Student: The target is a DUF2255 family protein from Lactobacillus, with this sequence: MTEWTSEELKDFADVEALQNRPYEDDGKTFEQDIPTWTVPAGGKLYVRGAKGGDTKWVAFGTKNGGQVAVNGKKYEVDYELVTGPAEIEAVTAAFKNKYPAGPILTMMTGKVAESATVKLVKR

The starting minibinder is: MSIKELFEIFKYLLESVKDPEIVLRIVDKLVKKYGFSPADKEEFKELLRENYGEELTDAEIDMIASILFEQ

Predicted complex (target, then binder):
């Protein structure tokens, strides 16, 4: 497990979205490549599935890992579902601090999205 | 169901129901039931731009569409 550096976390904090690229079962082909909101919190990096944990990207990411990209820099990551209530609450607070109030933030801080809080772990 | 019909339902719900999470849940069920193509998703983005382009940035439009059509 490789820790994110402060400089790496700042890169993610300063962009609206990372490129989110979970792998198919072959470990090489991306299941998708879409912009995804991201927040650093407590020295860790997180994303959320607004529709919950049963979506393809969460399922493939947690199974196969993937790649995330920011400002042309690419990182191989594992996707770990967060189950601890205190960690989930800290991530919700980080979303509210980074993103403006509105319908997208409401979706991302609702109970469904909270249940699909994903920690991105550098490989 | 056509993508234009889905958009009109989304617009009606968004303007009538003040809770975006409820709107997402209803629209998600419609997307799962009828299945829409990548071309449909692009058309939905254009409809968002036409109807909400003064309120939403292109990045916000992309994010809403990504959320709504995510499998």
């Amino acid at each position: 497990m490789t820790e994110w550096t402060s400089e790496e976390l700042k890169d993610f904090a300063d962009v609206e979205a990372l490129q989110n690229r979970p792998y198919e079962d072959d470990g090489k082909t991306f299941e998708q490549d879409i912009p995804t909101w991201t927040v650093p919190a407590g020295g860790k990096l997180y994303v959320r599935g607004a529709k919950g944990g049963d979506t393809k990207w969460v399922a493939f990411g947690t199974k196969n890992g993937g790649q995330v990209a920011v400002n042309g820099k690419k990182y191989e990551v594992d996707y770990e579902l967060v189950t601890g209530p205190a960690e989930i609450e800290a991530v919700t607070a980080a979303f509210k601090n980074k993103y403006p109030a509105g319908p997208i933030l409401t979706m991302m801080t609702g109970k469904v999205a909270e249940s699909a809080t994903v920690k991105l772990v550098k490989r | 169901m056509s993508i234009k019909e889905l958009f009109e339902i989304f617009k009606y719900l968004l303007e009538s129901v003040k809770d975006p999470e409820i709107v997402l849940r209803i629209v998600d069920k419609l997307v799962k039931k009828y299945g829409f193509s990548p071309a449909d998703k692009e058309e939905f983005k254009e409809l968002l731009r036409e109807n909400y382009g003064e309120e939403l940035t292109d990045a916000e439009i992309d994010m809403i569409a990504s959320i709504l059509f995510e499998q």

All the structures and binding effects here are computed, and only experiments could confirm them.

The first mutant has histidine in place of the binder's Ser66, which only grazes target Pro35 from helix 4. Could this weaken the interaction?

Tutor: Unlikely; predicted binding stays similar, so we keep the parent sequence. His66 rests against target Ile34, while the binder's Met63 loses contact with target Pro35. The gain and loss may cancel.

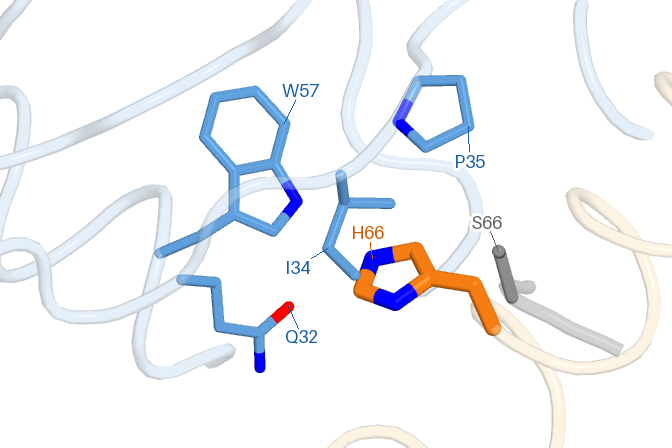
Histidine in place of Ser66, with the old side chain gray, the new one orange, and target Gln32, Ile34, Pro35 and Trp57 blue. In every panel, a dashed line is a polar contact in that particular model; only those that persist from model to model count as bonds in the text.

Student: Binder Glu21, in helix 2, lies against target Gly110, while loop residue Thr57 has no steady partner. What's the verdict on leucine in place of Glu21 with asparagine in place of Thr57?

Tutor: Favorable: stronger predicted binding, making this the parent sequence. Leu21 reaches target Thr106 and Met107 as well as Gly110, and Asn57 makes no lasting contact. Leucine plausibly suits this largely nonpolar patch better than a charge does, though neither edit is tested alone.

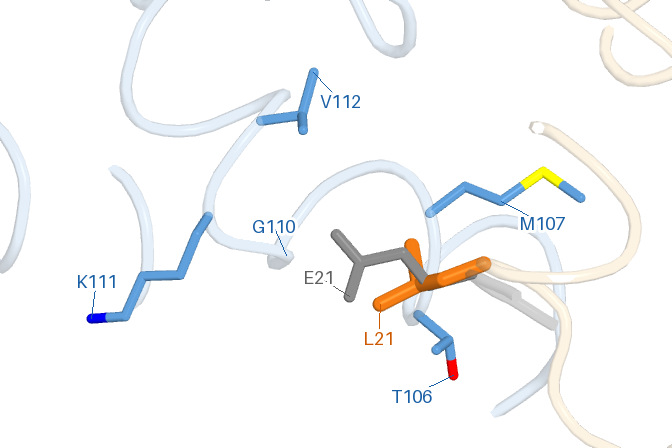
Leucine in place of Glu21, beside target Thr106, Met107 and Gly110.

Student: Binder Asp28, in helix 2, forms a salt bridge with target Lys51. Glu70, in the binder's tail, touches target Thr55 and has a hydrogen bond to Trp57 and a backbone one with Lys51. With asparagine in place of Asp28 and methionine in place of Glu70, how would the binder fare?

Tutor: Likely far worse than the parent sequence. No reliable bound arrangement emerges, so there are no new contacts to read. Removing two acids near a target lysine may cost important polar interactions.

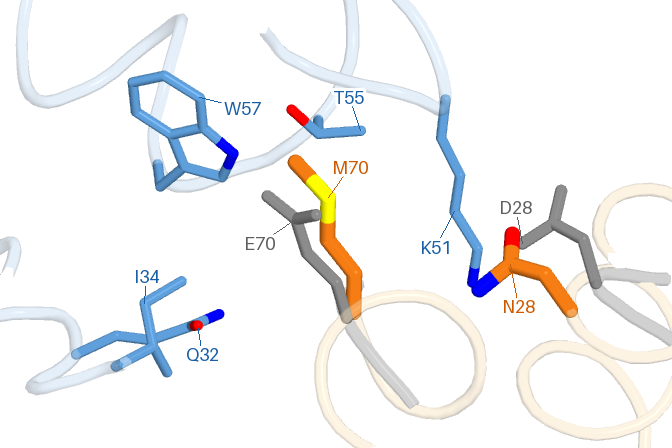
Asparagine in place of Asp28 and methionine in place of Glu70, overlaid on the parent sequence's pose near target Lys51, Thr55 and Trp57.

Student: The binder's last residue, Gln71, leans on target Lys56. Could aspartate in its place weaken binding?

Tutor: Probably not; it should stay similar, and the edit is left out. Asp71 still touches Lys56 but forms no salt bridge, so the added charge seems to contribute little.

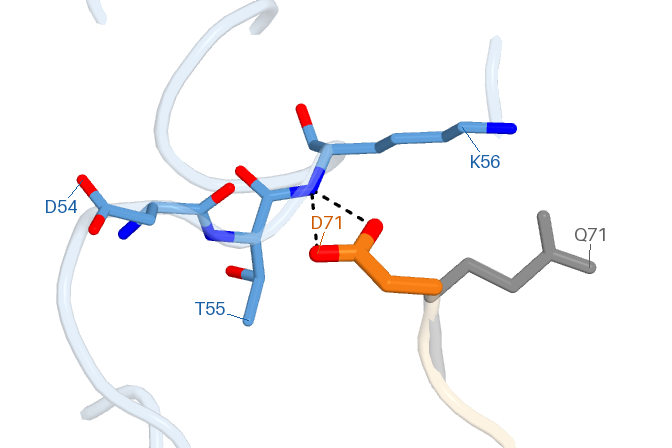
Aspartate in place of Gln71, near target Asp54, Thr55 and Lys56.

Student: Binder Leu24, in helix 2, meets target Ala50, Lys51 and Met107, and binder Glu60, in helix 4, meets target Ile104. What's the verdict on glycine in place of Leu24 with tryptophan in place of Glu60?

Tutor: Unfavorable: much weaker predicted binding, with no trustworthy placement on the target. Glycine removes a nonpolar side chain and can loosen a helix, while tryptophan may be too bulky. Either could be responsible.

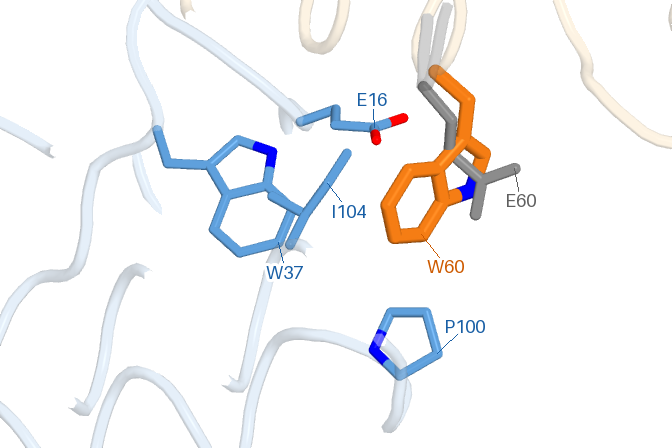
Tryptophan in place of Glu60, near target Glu16, Trp37 and Ile104.

Student: Ala59, in the binder's helix 4, just brushes target Glu16. Were the binder to carry valine there, how would it fare?

Tutor: Likely better than the parent sequence, which it replaces. Val59 sits against Glu16, binder Asn57 now hydrogen-bonds to that same residue, and binder Asp62 reaches target Pro35. These gains seem to outweigh binder Glu60 approaching the like-charged Glu16 and binder Met63 leaving target Thr36 and Ile104.

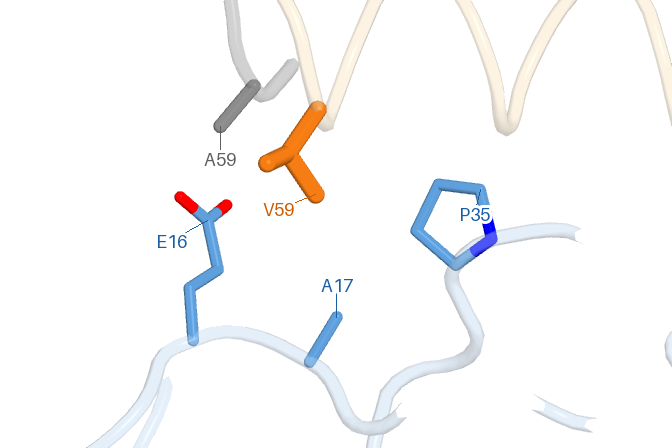
Valine in place of Ala59, beside target Glu16, Ala17 and Pro35.

Student: Binder Ile67, in helix 4, contacts target Ala50 and Met107 and has a backbone hydrogen bond with Lys51. Could alanine in place of Ile67 weaken the interaction?

Tutor: Yes, it is predicted to. The backbone bond survives, but both nonpolar contacts go. Binder Val59 and Met63 pick up target Ala17 and Met108 respectively, apparently too little to make up for the missing side chain.

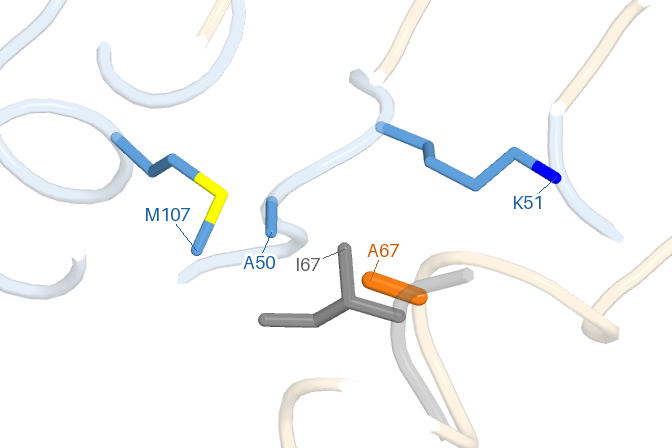
Alanine in place of Ile67, near target Ala50, Lys51 and Met107.

Student: Binder Leu24 now touches target Met107, and binder Asn57 hydrogen-bonds to target Glu16. What's the verdict on methionine in place of Leu24 with lysine in place of Asn57?

Tutor: Unfavorable: binding is expected to be far weaker. Met24 touches target Lys51 and Met107, and Lys57 forms a salt bridge with Glu16, while binder Asp62 loses target Pro35. Those contacts don't explain so large a drop or show which edit causes it.

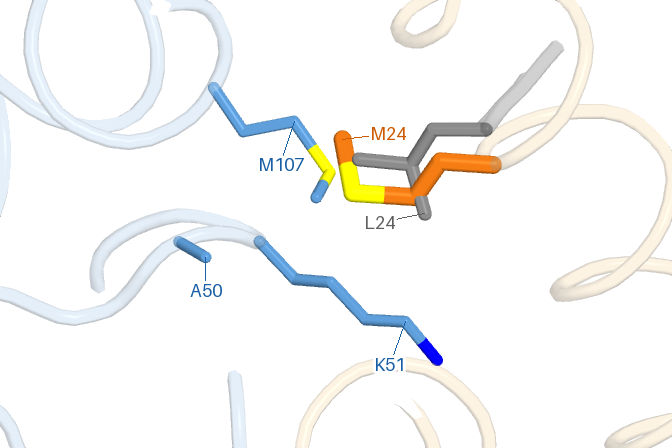
Methionine in place of Leu24, near target Ala50, Lys51 and Met107.

Student: In the binder's helix 4, Ile64 rests on target Ile104 and Ser66 now skims target Ile34. How would a mutant with valine in place of Ile64 and histidine in place of Ser66 fare?

Tutor: Likely better than the parent sequence, and both edits carry forward. Val64 keeps Ile104, and His66 lies against Ile34 and hydrogen-bonds to target Gln32, although binder Ile67 loses target Met107. The new bond may help, but histidine alone made no real difference in an earlier background, so the credit can't be assigned.

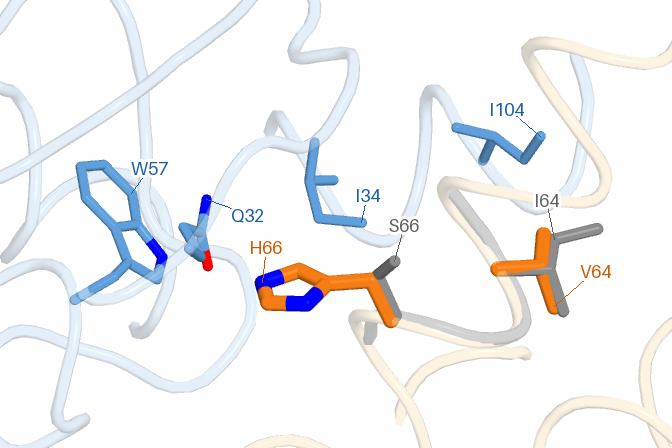
Valine in place of Ile64 and histidine in place of Ser66, with target Gln32, Ile34 and Ile104.

Student: In the binder's tail, Glu70 engages target Lys51, Thr55 and Trp57, while Gln71 touches target Lys56 and bonds to it backbone to backbone. Could histidine in place of Glu70 with proline in place of Gln71 weaken binding?

Tutor: Yes, that is the prediction. Pro71 keeps both Lys56 contacts. His70 retains the backbone bond with Lys51 and gains a hydrogen bond to target Glu31, but gives up Thr55 and Trp57. Among other shifts, binder Leu68 loses its bond with Lys51. The tail may be less well anchored.

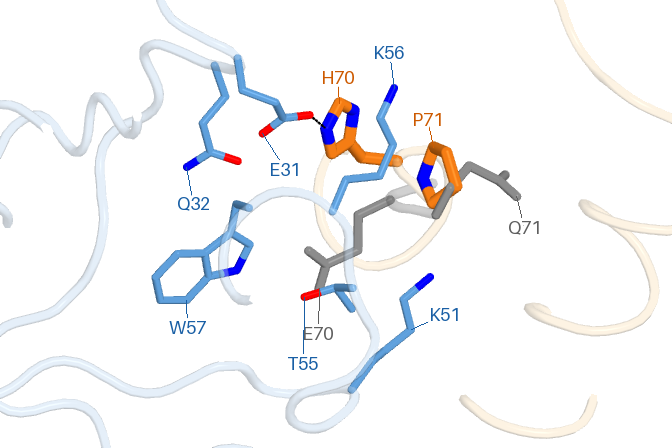
Histidine in place of Glu70 and proline in place of Gln71, with target Glu31, Lys51, Lys56 and Trp57.

Student: Binder Leu24 currently lies against target Lys51 and Met107. What's the verdict on phenylalanine in its place?

Tutor: Unfavorable: weaker modelled binding. Phe24 keeps only Met107. Other binder residues gain some contacts, but Pro20 loses target Met107 and Leu68 its backbone bond with target Lys51. The rigid ring probably fits less well and displaces its neighbours.

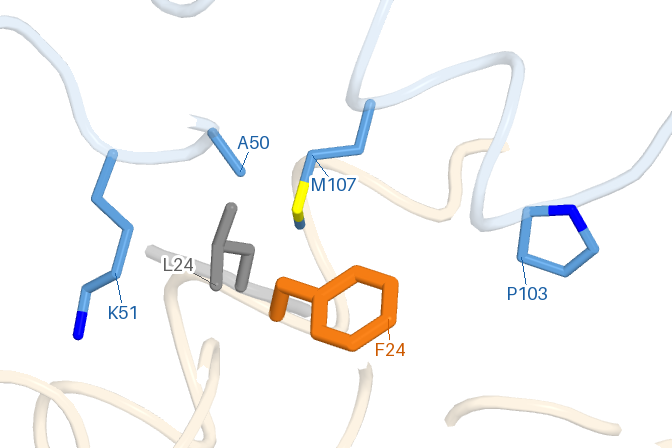
Phenylalanine in place of Leu24, near target Ala50, Lys51, Pro103 and Met107.

Student: In the binder's helix 4, Met63 touches target Trp37, and Leu68 has that backbone bond with Lys51. Were the binder to carry phenylalanine in place of Met63 and glutamate in place of Leu68, how would it fare?

Tutor: Likely far worse than the parent sequence. Phe63 spreads across target Thr36, Trp37, Ile104 and Met108, and Glu68 keeps the backbone bond, so the contacts offer no clear explanation. The ring might crowd the interface, or the new charge might disturb the binder's own fold.

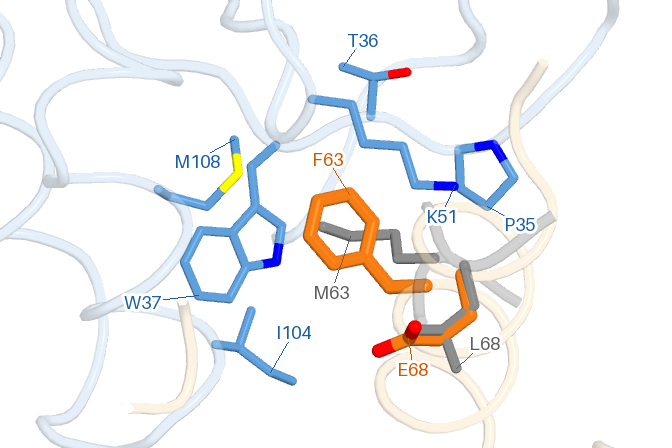
Phenylalanine in place of Met63 and glutamate in place of Leu68, with target Thr36, Trp37, Lys51, Ile104 and Met108.

Student: Back to binder Glu70, with its target partners Lys51, Thr55 and Trp57. Could arginine in its place weaken the interaction?

Tutor: Yes, the predicted loss is large. Arg70 keeps the backbone bond with Lys51 and forms a salt bridge with target Glu31, but loses the Trp57 hydrogen bond and the packing against Lys51 and Thr55. This site between lysines probably prefers an acid that can accept a hydrogen bond.

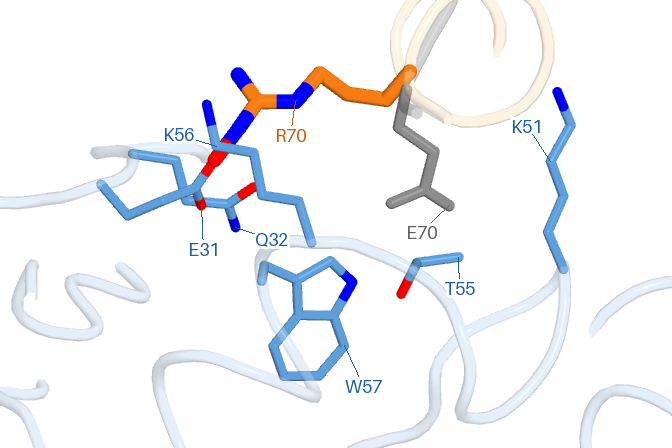
Arginine in place of Glu70, with target Glu31, Lys51, Thr55 and Trp57.

Student: Binder Asp62, in helix 4, touches target Pro35. What's the verdict on glutamate in place of Asp62?

Tutor: Favorable: stronger computed binding, and this becomes the parent sequence. Glu62 touches the same proline, so the contacts don't reveal why. Glutamate generally suits helices better than aspartate, which may contribute.

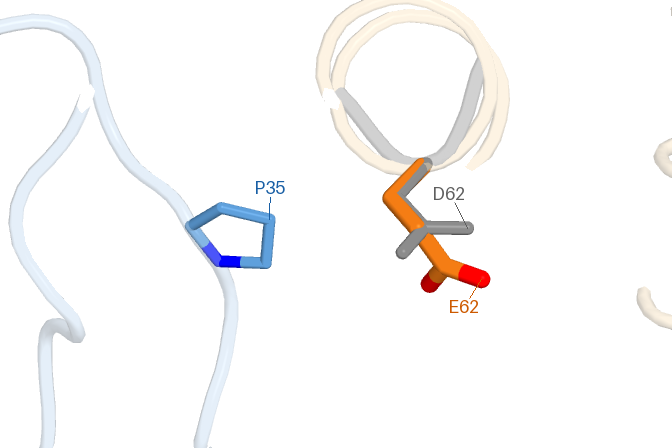
Glutamate in place of Asp62, beside target Pro35.

Student: With leucine in place of that Glu62, next to target Pro35, how would the binder fare?

Tutor: Likely worse than the parent sequence, so glutamate stays. Leu62 also touches Pro35. Since leucine suits helices too, helix preference can't be the whole story; the position may favor a side chain that is both long and charged.

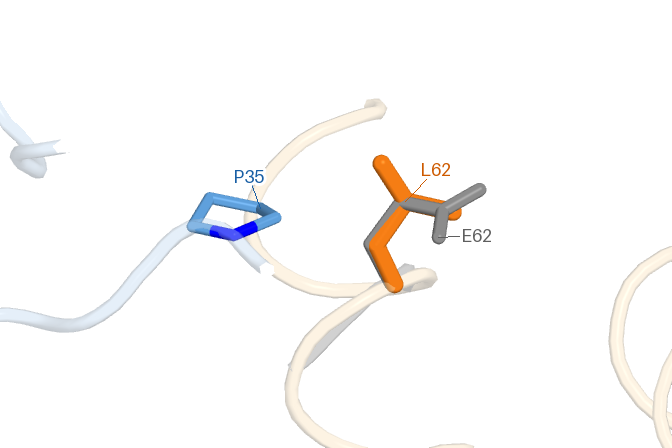
Leucine in place of Glu62, beside target Pro35.

Student: The binder's loop residue Leu56 hardly reaches target Ile104. Could phenylalanine in its place weaken binding?

Tutor: Unlikely; binding is expected to stay similar, and the parent sequence stands. Phe56 settles against target Pro103 and Ile104, but extra contact here apparently adds little.

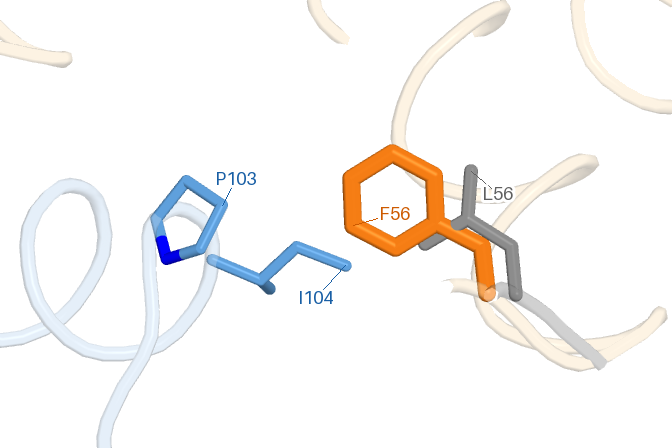
Phenylalanine in place of Leu56, near target Pro103 and Ile104.

Student: Binder Ile67 touches target Ala50 and has its backbone bond with Lys51, while binder Gln71 bonds to the backbone of target Lys56. What's the verdict on valine in place of Ile67 with aspartate in place of Gln71?

Tutor: Unfavorable: weaker predicted binding. Both positions keep those contacts, and Asp71 adds a salt bridge with Lys56. However, the binder's Lys32 nears the like-charged target Lys51, and its Pro20 and Leu21 lose target Met107 and Thr106 respectively. The earlier single edits make the smaller residue at 67 a suspect, but this pair doesn't isolate it.

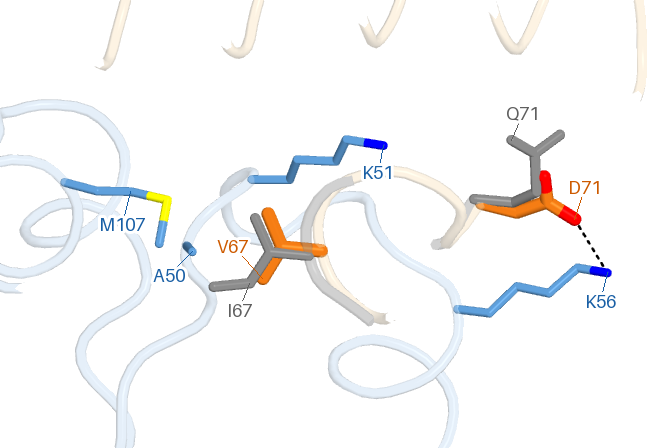
Valine in place of Ile67 and aspartate in place of Gln71, with target Ala50, Lys51, Lys56 and Met107.

Student: Which design comes out best overall?

Tutor: The one carrying Leu21, Asn57, Val59, Glu62, Val64 and His66. It is predicted to bind far better than the start, with a confidently modelled interface. Its sequence is: MSIKELFEIFKYLLESVKDPLIVLRIVDKLVKKYGFSPADKEEFKELLRENYGEELNDVEIEMVAHILFEQ

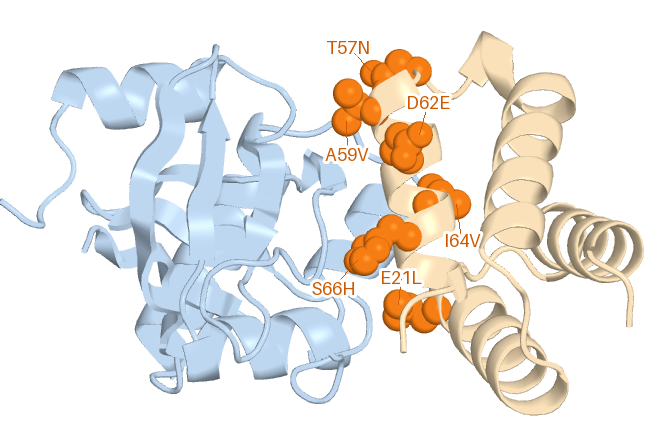
The whole final complex, with the target pale blue, the binder pale orange and the side chains that differ from the start as orange spheres.

Student: So what does this target want from a binder?

Tutor: The predictions favor nonpolar side chains of moderate size on the binder's helix 2, where Pro20, Leu21 and Leu24 gather around target Met107. On its helix 4, Met63, Val64 and Ile67 supply nonpolar contacts to target Trp37, Ile104 and Ala50 respectively.

They also favor acids around target Lys51: binder Asp28 makes the salt bridge, and binder Glu70 hydrogen-bonds to target Trp57. Backbone bonds at binder positions 67, 68, 70 and 71 hold the target's Lys51 and Lys56. Elsewhere, the best design sets Asn57 and Val59 against target Glu16, Glu62 against target Pro35, and His66 against target Gln32 and Ile34.

Single edits to the binder argue against phenylalanine at 24, leucine at 62, alanine at 67 and especially arginine at 70. Paired edits warn, less specifically, against losing both acids near target Lys51, replacing Leu24, or combining a ring at 63 with a charge at 68. A new salt bridge or a wider contact patch is no guarantee of better predicted binding, particularly when established contacts are lost along the way.